Scientist: The target is a Sel1 repeat family protein from Alphaproteobacteria, possibly a single domain of it: MKQNTPDYMDLAVRDSVPREQVYSMCREEAERGNLLAQFNLASMYSKGFGVIRNHQTAFKWYRLSAKQGHTAAQLALGIKYFHGEGTKKDLVLSYTWLRIAENNGQAGASKIQGTVSRMMTQSQINKARDLAEAADENGYLDV

The starting binder is a nanobody: QVQLQESGGGLVQPGGSLRLSCAASGTGYLSLHVGWYRQAPGKERELVASIRGGVRIKYAESVEGRFTISRDNVKNTLYLQMNSLKPEDTAMYYCRDGATGSWGQGTQVTVSS

Co-folded model of the target and the binder:
């Protein structure tokens, strides 16, 4: 959902807006619920762009964006659960979000699912598949 | 949380058309998982049409080819265009945002001679 949301990285690079100002503009929109801004804000925290790097805060913003359906955020969330970055490692939730991202057409999700599944029992895979199917039907409230 | 308000229902003859709207307000935006549901008297609420991941559209078999779901991100509004309406389409129609589980209040559609 892009509704005149600026490309925050372009503001800093192309338009020479200071990084801290770019961060503040993005944070304001993310707090209003803009899912694209939430994804970008998560990236800023993950990279330390205009703000001190914080993987836990990045995870929280990725999760908010992913729960609104942003597919790149869903991929990022799956990867974060796989590595335990900013969150406790959880292979079931990792596979769940990667499958959600794949179902929504996010490039790269399928390959990473394969990697994660090799570390999972069949029971864990079945649980993750059931969670992803329910989310596809009913939305992301419970994941 | 997003607050949802449906409109556009009414009484229409078989073969007619209606366009339903669902306006999102408050401090939230419509998510990329949104849909229209309906509930006829004595029946369970059922999916009519959804947009998932912002672009994946799914229709109930009973309405495919007659109904079109769409969204306007500037107006923060979800639409359901209903053509070739039949008496079995009579129901209360609800908008739902799958990110929050929020429902609208519903708008009645009645298809009768």
């Amino acid at each position: 959902m892009k509704q005149n949301t600026p490309d925050y990285m372009d503001l800093a690079v192309r338009d020479s807006v200071p990084r801290e100002q770019v961060y503040s503009m993005c944070r304001e929109e993310a707090e209003r619920g803009n899912l694209l801004a939430q994804f970008n804000l998560a990236s800023m925290y993950s990279k330390g762009f205009g703000v001190i790097r914080n993987h836990q805060t990045a995870f929280k913003w990725y999760r908010l964006s992913a729960k609104q359906g942003h597919t790149a955020a869903q991929l990022a969330l799956g990867i974060k659960y796989f590595h335990g970055e900013g969150t406790k490692k959880d292979l079931v939730l990792s596979y769940t979000w990667l499958r959600i991202a794949e179902n929504n057409g996010q490039a790269g999700a399928s390959k990473i699912q394969g990697t994660v599944s090799r570390m999972m029992t069949q029971s864990q895979i079945n649980k993750a598949r059931d969670l992803a199917e329910a989310a596809d039907e009913n939305g992301y409230l419970d994941v | 949380q997003v607050q949802l308000q449906e409109s556009g229902g009414g009484l229409v003859q078989p073969g007619g058309s209606l366009r339903l709207s669902c306006a999102a307000s408050g401090t939230g935006y419509l998510s990329l998982h949104v849909g229209w549901y309906r509930q006829a008297p004595g029946k369970e609420r059922e999916l009519v049409a959804s947009i998932r991941g912002g672009v994946r559209i799914k229709y109930a078999e009973s309405v495919e080819g007659r109904f079109t779901i769409s969204r306007d991100n500037v107006k923060n509004t979800l639409y359901l265009q209903m053509n070739s309406l039949k008496p079995e389409d009579t129901a209360m129609y609800y908008c739902r945002d799958g990110a929050t589980g929020s429902w609208g209040q519903g708008t009645q559609v009645t298809v009768s001679s």

Numbering runs sequentially along each chain, without an antibody scheme. What does the site look like?

Colleague: It spans helices and loops. The binder's CDR1 lies against target R32 to L35, Q68 and G69. CDR2 brings positive charges to target D136 and E137, and CDR3 hydrogen-bonds to the backbone at target N138 and Y140. All structures and binding outcomes here are computed predictions, not measurements.

Scientist: What does S31→E/G98→A do, in CDR1 and CDR3?

Colleague: It is predicted to be severely damaging. Binder S31 rests against target Q68, and G98 shares a backbone hydrogen bond with target Y140, but the variant cannot be placed reliably. Either larger side chain might crowd its site.

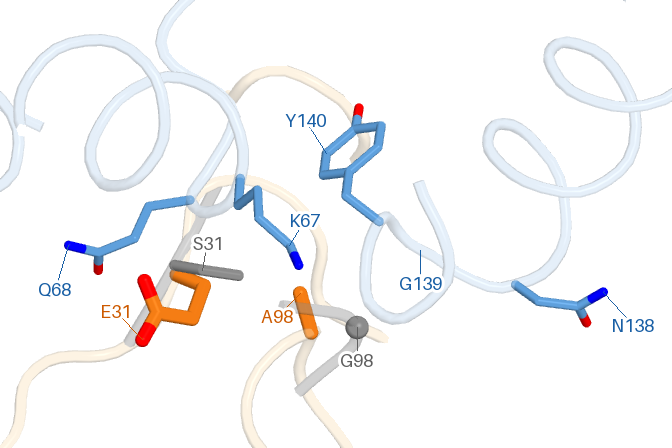
S31→E/G98→A laid onto the earlier pose near target Q68 and Y140, with old side chains gray, new ones orange and target residues blue. Each close-up shows one of several predicted models, with close polar atoms joined by dashes; a bond that most other predictions lack is treated as absent in the text.

Scientist: And L32→Y, in CDR1?

Colleague: That is predicted to strengthen binding, and it enters the parent sequence, the best design so far. Tyrosine keeps leucine's backbone hydrogen bond to target Q68 and its packing against L35 and G69, though it loses M1. The broad ring may cover this patch better.

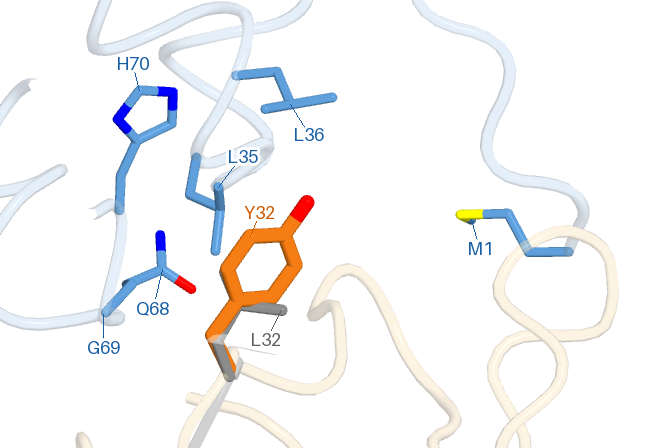
L32→Y beside target L35, Q68 and G69.

Scientist: What about Y32→N/G98→F?

Colleague: The pair is computed to be highly unfavorable, with no dependable binding mode. Asparagine offers less surface to target L35, while phenylalanine adds bulk where the binder's backbone meets target Y140. Either could be responsible.

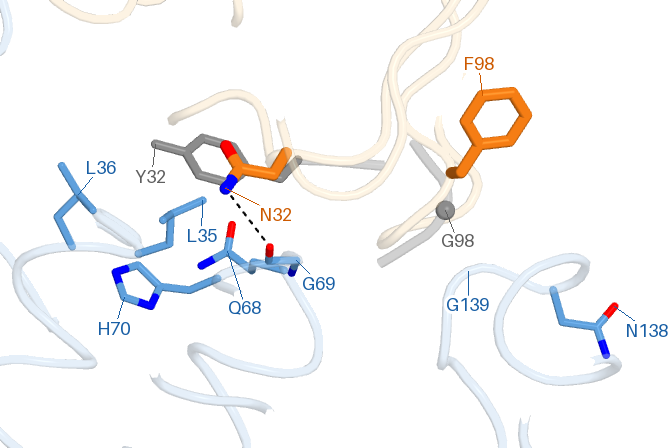
Y32→N/G98→F with target L35, Q68, N138 and G139.

Scientist: How does L30→R/G98→R fare?

Colleague: It is expected to be a far weaker binder, and its placement is uncertain. Binder L30, in CDR1, only grazes target Q3, so I suspect the loss of G98 more, though this step cannot separate them.

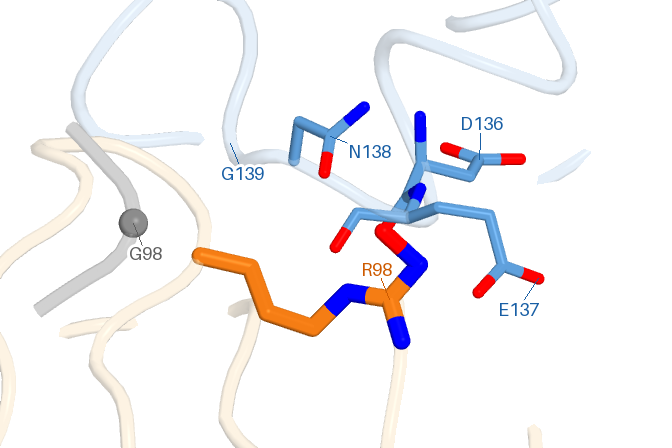
G98→R near target D136 to G139.

Scientist: What happens with V34→M/V55→G, in CDR1 and CDR2?

Colleague: This is predicted to be advantageous, and both substitutions carry forward. Neither position holds a steady target contact before or after, although binder R56 gains packing against target N103. Glycine might let CDR2 settle differently, but the contacts don't say which substitution helps.

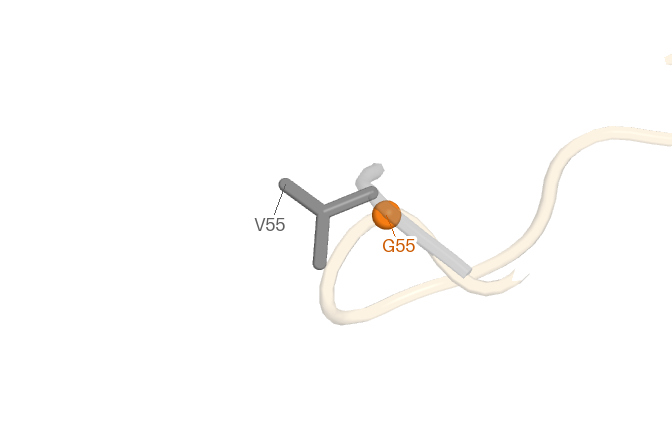
V55→G, with no target residue close enough to draw.

Scientist: And R52→S on its own, in CDR2?

Colleague: It is far inferior by the score. Arginine forms salt bridges with target D136 and E137 and hydrogen-bonds to the D136 backbone. Serine only bonds to target N104, and binder R56 loses its hydrogen bonds to N103 and N104. This acidic patch appears to need a long, positive side chain.

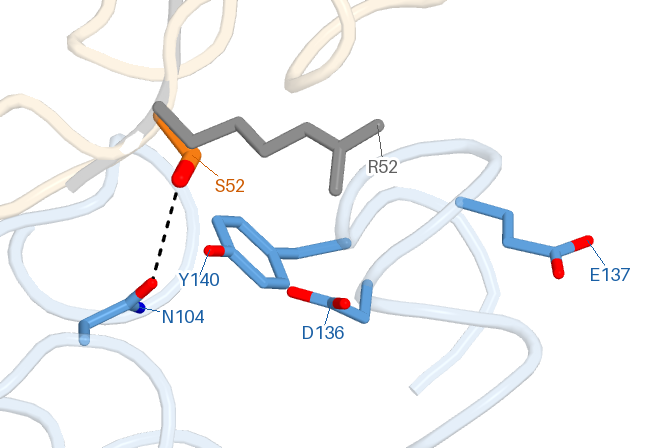
R52→S with target N104, D136 and E137.

Scientist: What comes of Y29→V/G54→L, in CDR1 and CDR2?

Colleague: Binding is predicted to weaken sharply, and no credible pose emerges. Binder Y29 hydrogen-bonds to target E29 and lies across target R32, G33 and N34, which valine seems too short to imitate. Leucine could also intrude where binder G54 skims target T71 and N104.

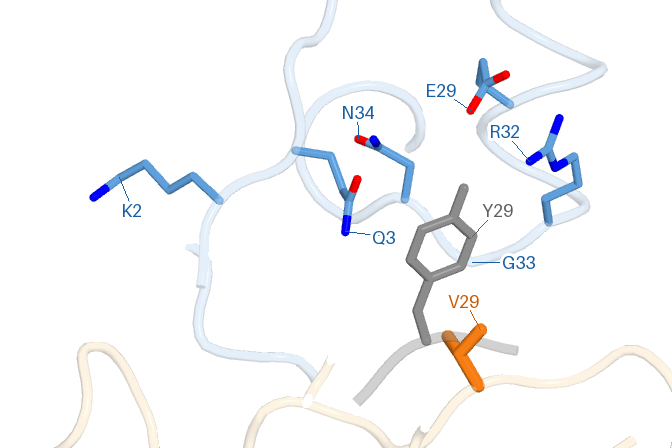
Y29→V near target E29, R32, G33 and N34.

Scientist: How about G53→S/A99→G, in CDR2 and CDR3?

Colleague: The step is computed to be favorable, so both join the parent sequence. Binder G53 hardly meets the target, whereas serine hydrogen-bonds to the target's G69 backbone and packs against N104. Position 99 goes from packing on target Q68 to merely brushing K67, Q68 and L141. The new bond is a plausible reason, but its effect isn't isolated.

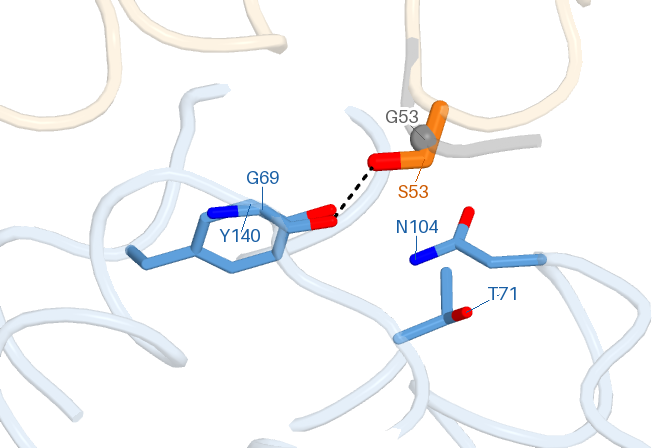
G53→S among target G69, T71, N104 and Y140.

Scientist: What does Y29→F/K58→G give?

Colleague: An expected weaker binder. Phenylalanine still covers target R32 to N34, but it has no hydroxyl for target E29 and loses Q3. Removing the CDR2 lysine ends its salt bridge with target E137, and binder R52 loses both its salt bridges too. New hydrogen bonds from binder H33 and R52 to the target backbone apparently don't compensate.

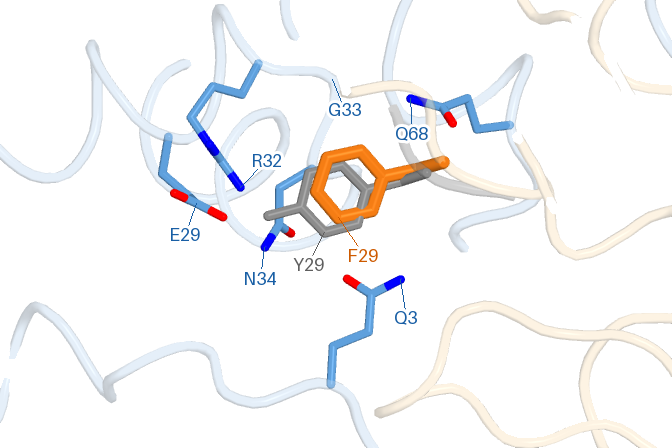
Y29→F near target Q3, E29 and R32 to N34.

Scientist: And S53→T/G55→V, both in CDR2?

Colleague: That is predicted to be very damaging. Threonine has a hydroxyl too, yet it loses serine's bond to target G69 and only grazes that area. The restored valine makes no steady contact, and binder R52 loses its salt bridge with target E137. Branched side chains may shift this loop out of position.

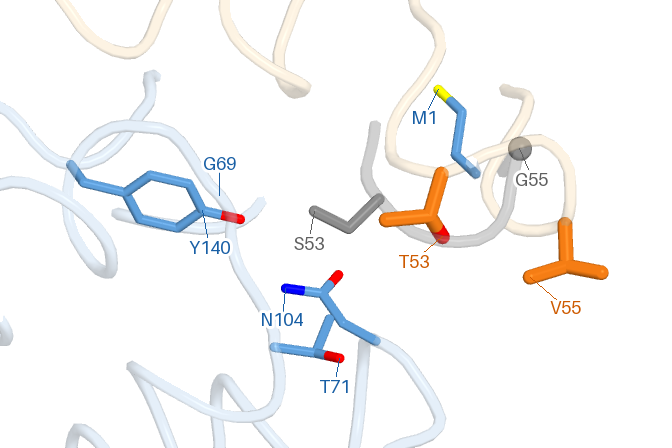
S53→T/G55→V with target G69, T71 and N104.

Scientist: What about H33→N/S53→H?

Colleague: It is computed to be strongly unfavorable, without a trustworthy pose. In CDR1, binder H33 hydrogen-bonds to the backbone of target D136 and G139 and packs against N138 to Y140. Asparagine may not replace that ring, and histidine may fit poorly in serine's place.

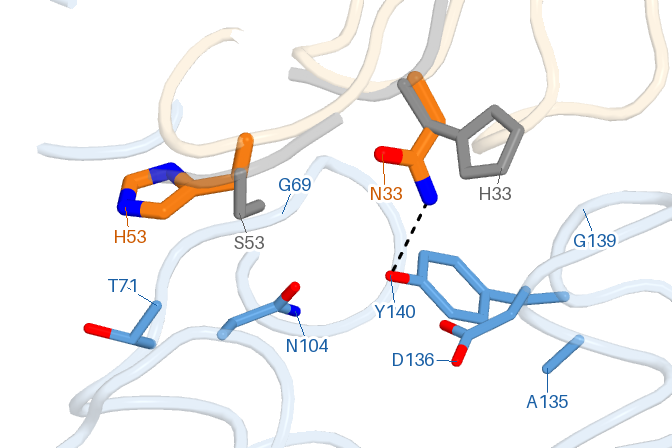
H33→N/S53→H with target G69, N104, D136, G139 and Y140.

Scientist: How does T27→R/S53→Y compare?

Colleague: By the score, it is much inferior. Binder position 27, in CDR1, still touches target R32, but now brings a like charge close to it. Tyrosine hydrogen-bonds to the backbone of target K67 instead of G69. Binder Y29 gains contacts, while H33 loses its packing against target Y140. Repulsion and bulk could both contribute.

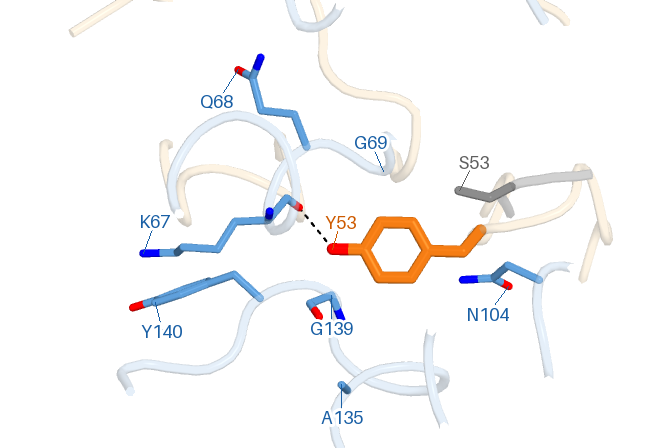
S53→Y among target K67, G69, N104 and Y140.

Scientist: What is the effect of G54→N/G99→A?

Colleague: It is predicted to weaken binding. Asparagine turns a glancing contact with target N104 into a backbone hydrogen bond, alanine regains packing against target Q68, and binder H33 adds a bond to target A135. These gains don't explain the outcome. One of the loops may simply need glycine's backbone freedom.

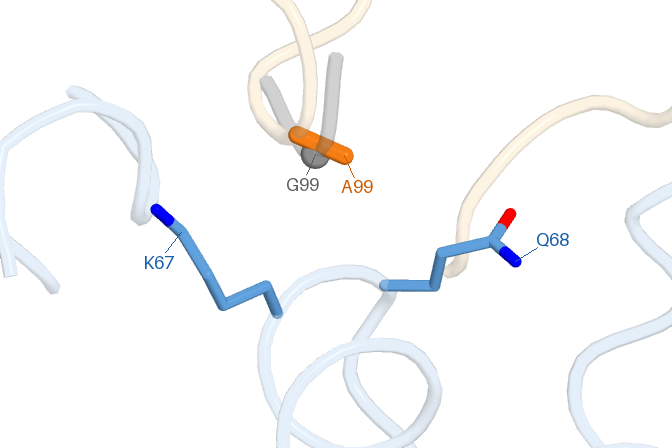
G99→A beside target K67 and Q68.

Scientist: And Y29→R/G98→I?

Colleague: The variant is expected to be a much weaker binder and has no convincing pose. Arginine might pair with target E29, but it also replaces a ring lying against the positive target R32. Isoleucine may obstruct the backbone bond to target Y140. Every G98 replacement so far has a partner substitution, so its role remains an inference.

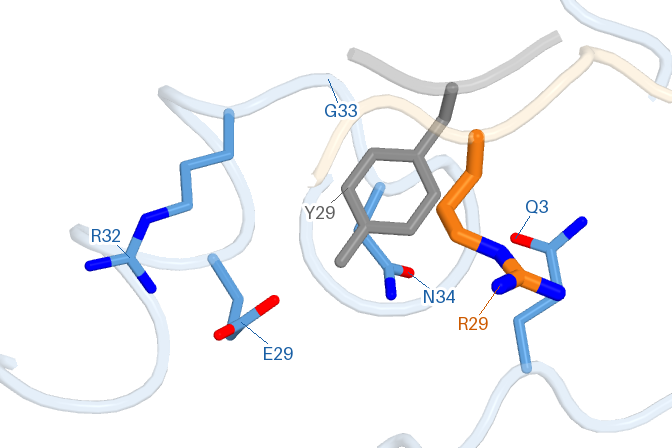
Y29→R near target E29 and R32 to N34.

Scientist: What does S31→Y do alone?

Colleague: It is predicted to be severely damaging, leaving the binder's placement unresolved. Serine sits against target Q68, right beside the backbone bond made by binder Y32. There seems to be little room, which would also fit the earlier result with glutamate here.

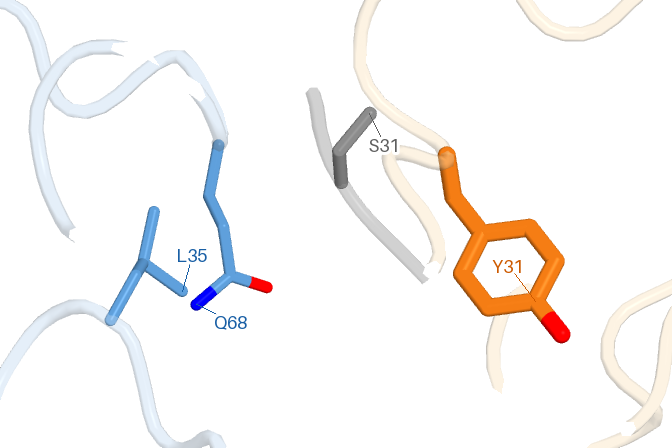
S31→Y near target L35 and Q68.

Scientist: What about S53→N/R96→G, in CDR2 and CDR3?

Colleague: It is computed to be unfavorable. Asparagine keeps the bond to target G69 and adds others to N104 and Y140, while binder T100 gains contact with target Q68. However, glycine loses arginine's hydrogen bond to the target's N138 backbone. Binder R52 also loses its salt bridge with target E137, and R56 its bond to N103. The losses probably outweigh the gains, so asparagine itself may be acceptable.

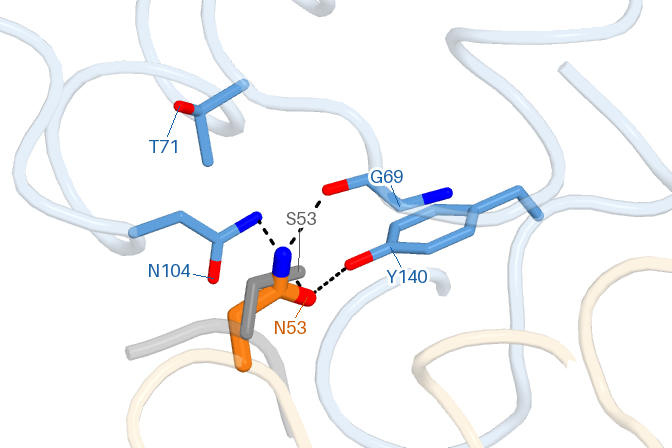
S53→N among target G69, T71, N104 and Y140.

Scientist: Which design comes out best overall?

Colleague: The one carrying L32→Y/V34→M/G53→S/V55→G/A99→G. It has a confidently modelled interface and is predicted to bind far more strongly than the starting design. Its sequence is: QVQLQESGGGLVQPGGSLRLSCAASGTGYLSYHMGWYRQAPGKERELVASIRSGGRIKYAESVEGRFTISRDNVKNTLYLQMNSLKPEDTAMYYCRDGGTGSWGQGTQVTVSS

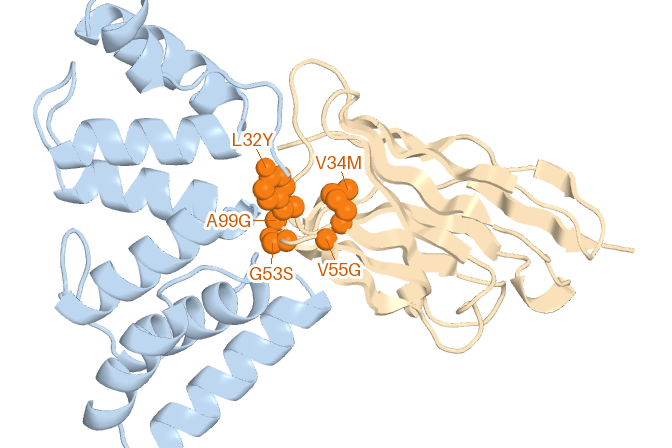
The final complex, with the target pale blue, the binder pale orange and side chains that differ from the start as orange spheres.

Scientist: So what does this target want from a binder?

Colleague: The predictions favor long, positive side chains facing target D136 and E137. The evidence is clearest for binder R52, with R56 and K58 adding salt bridges. In CDR1 they favor rings: Y29 with its hydroxyl toward target E29, Y32 against target L35 and G69, and H33 against target N138 to Y140. The target's exposed backbone also offers hydrogen bonds, at G69 for binder S53, at N138 for R96 and at Y140 for G98.

Small residues are favored at binder 31 and, less certainly, at 53, 54, 55, 98 and 99, which only change alongside other positions. The models argue against bulk at 31 or 98, against stripping positive charge from CDR2 and, tentatively, against adding it beside target R32. An extra hydrogen bond does not guarantee a predicted gain, especially when the contacts around target D136 and E137 are disturbed.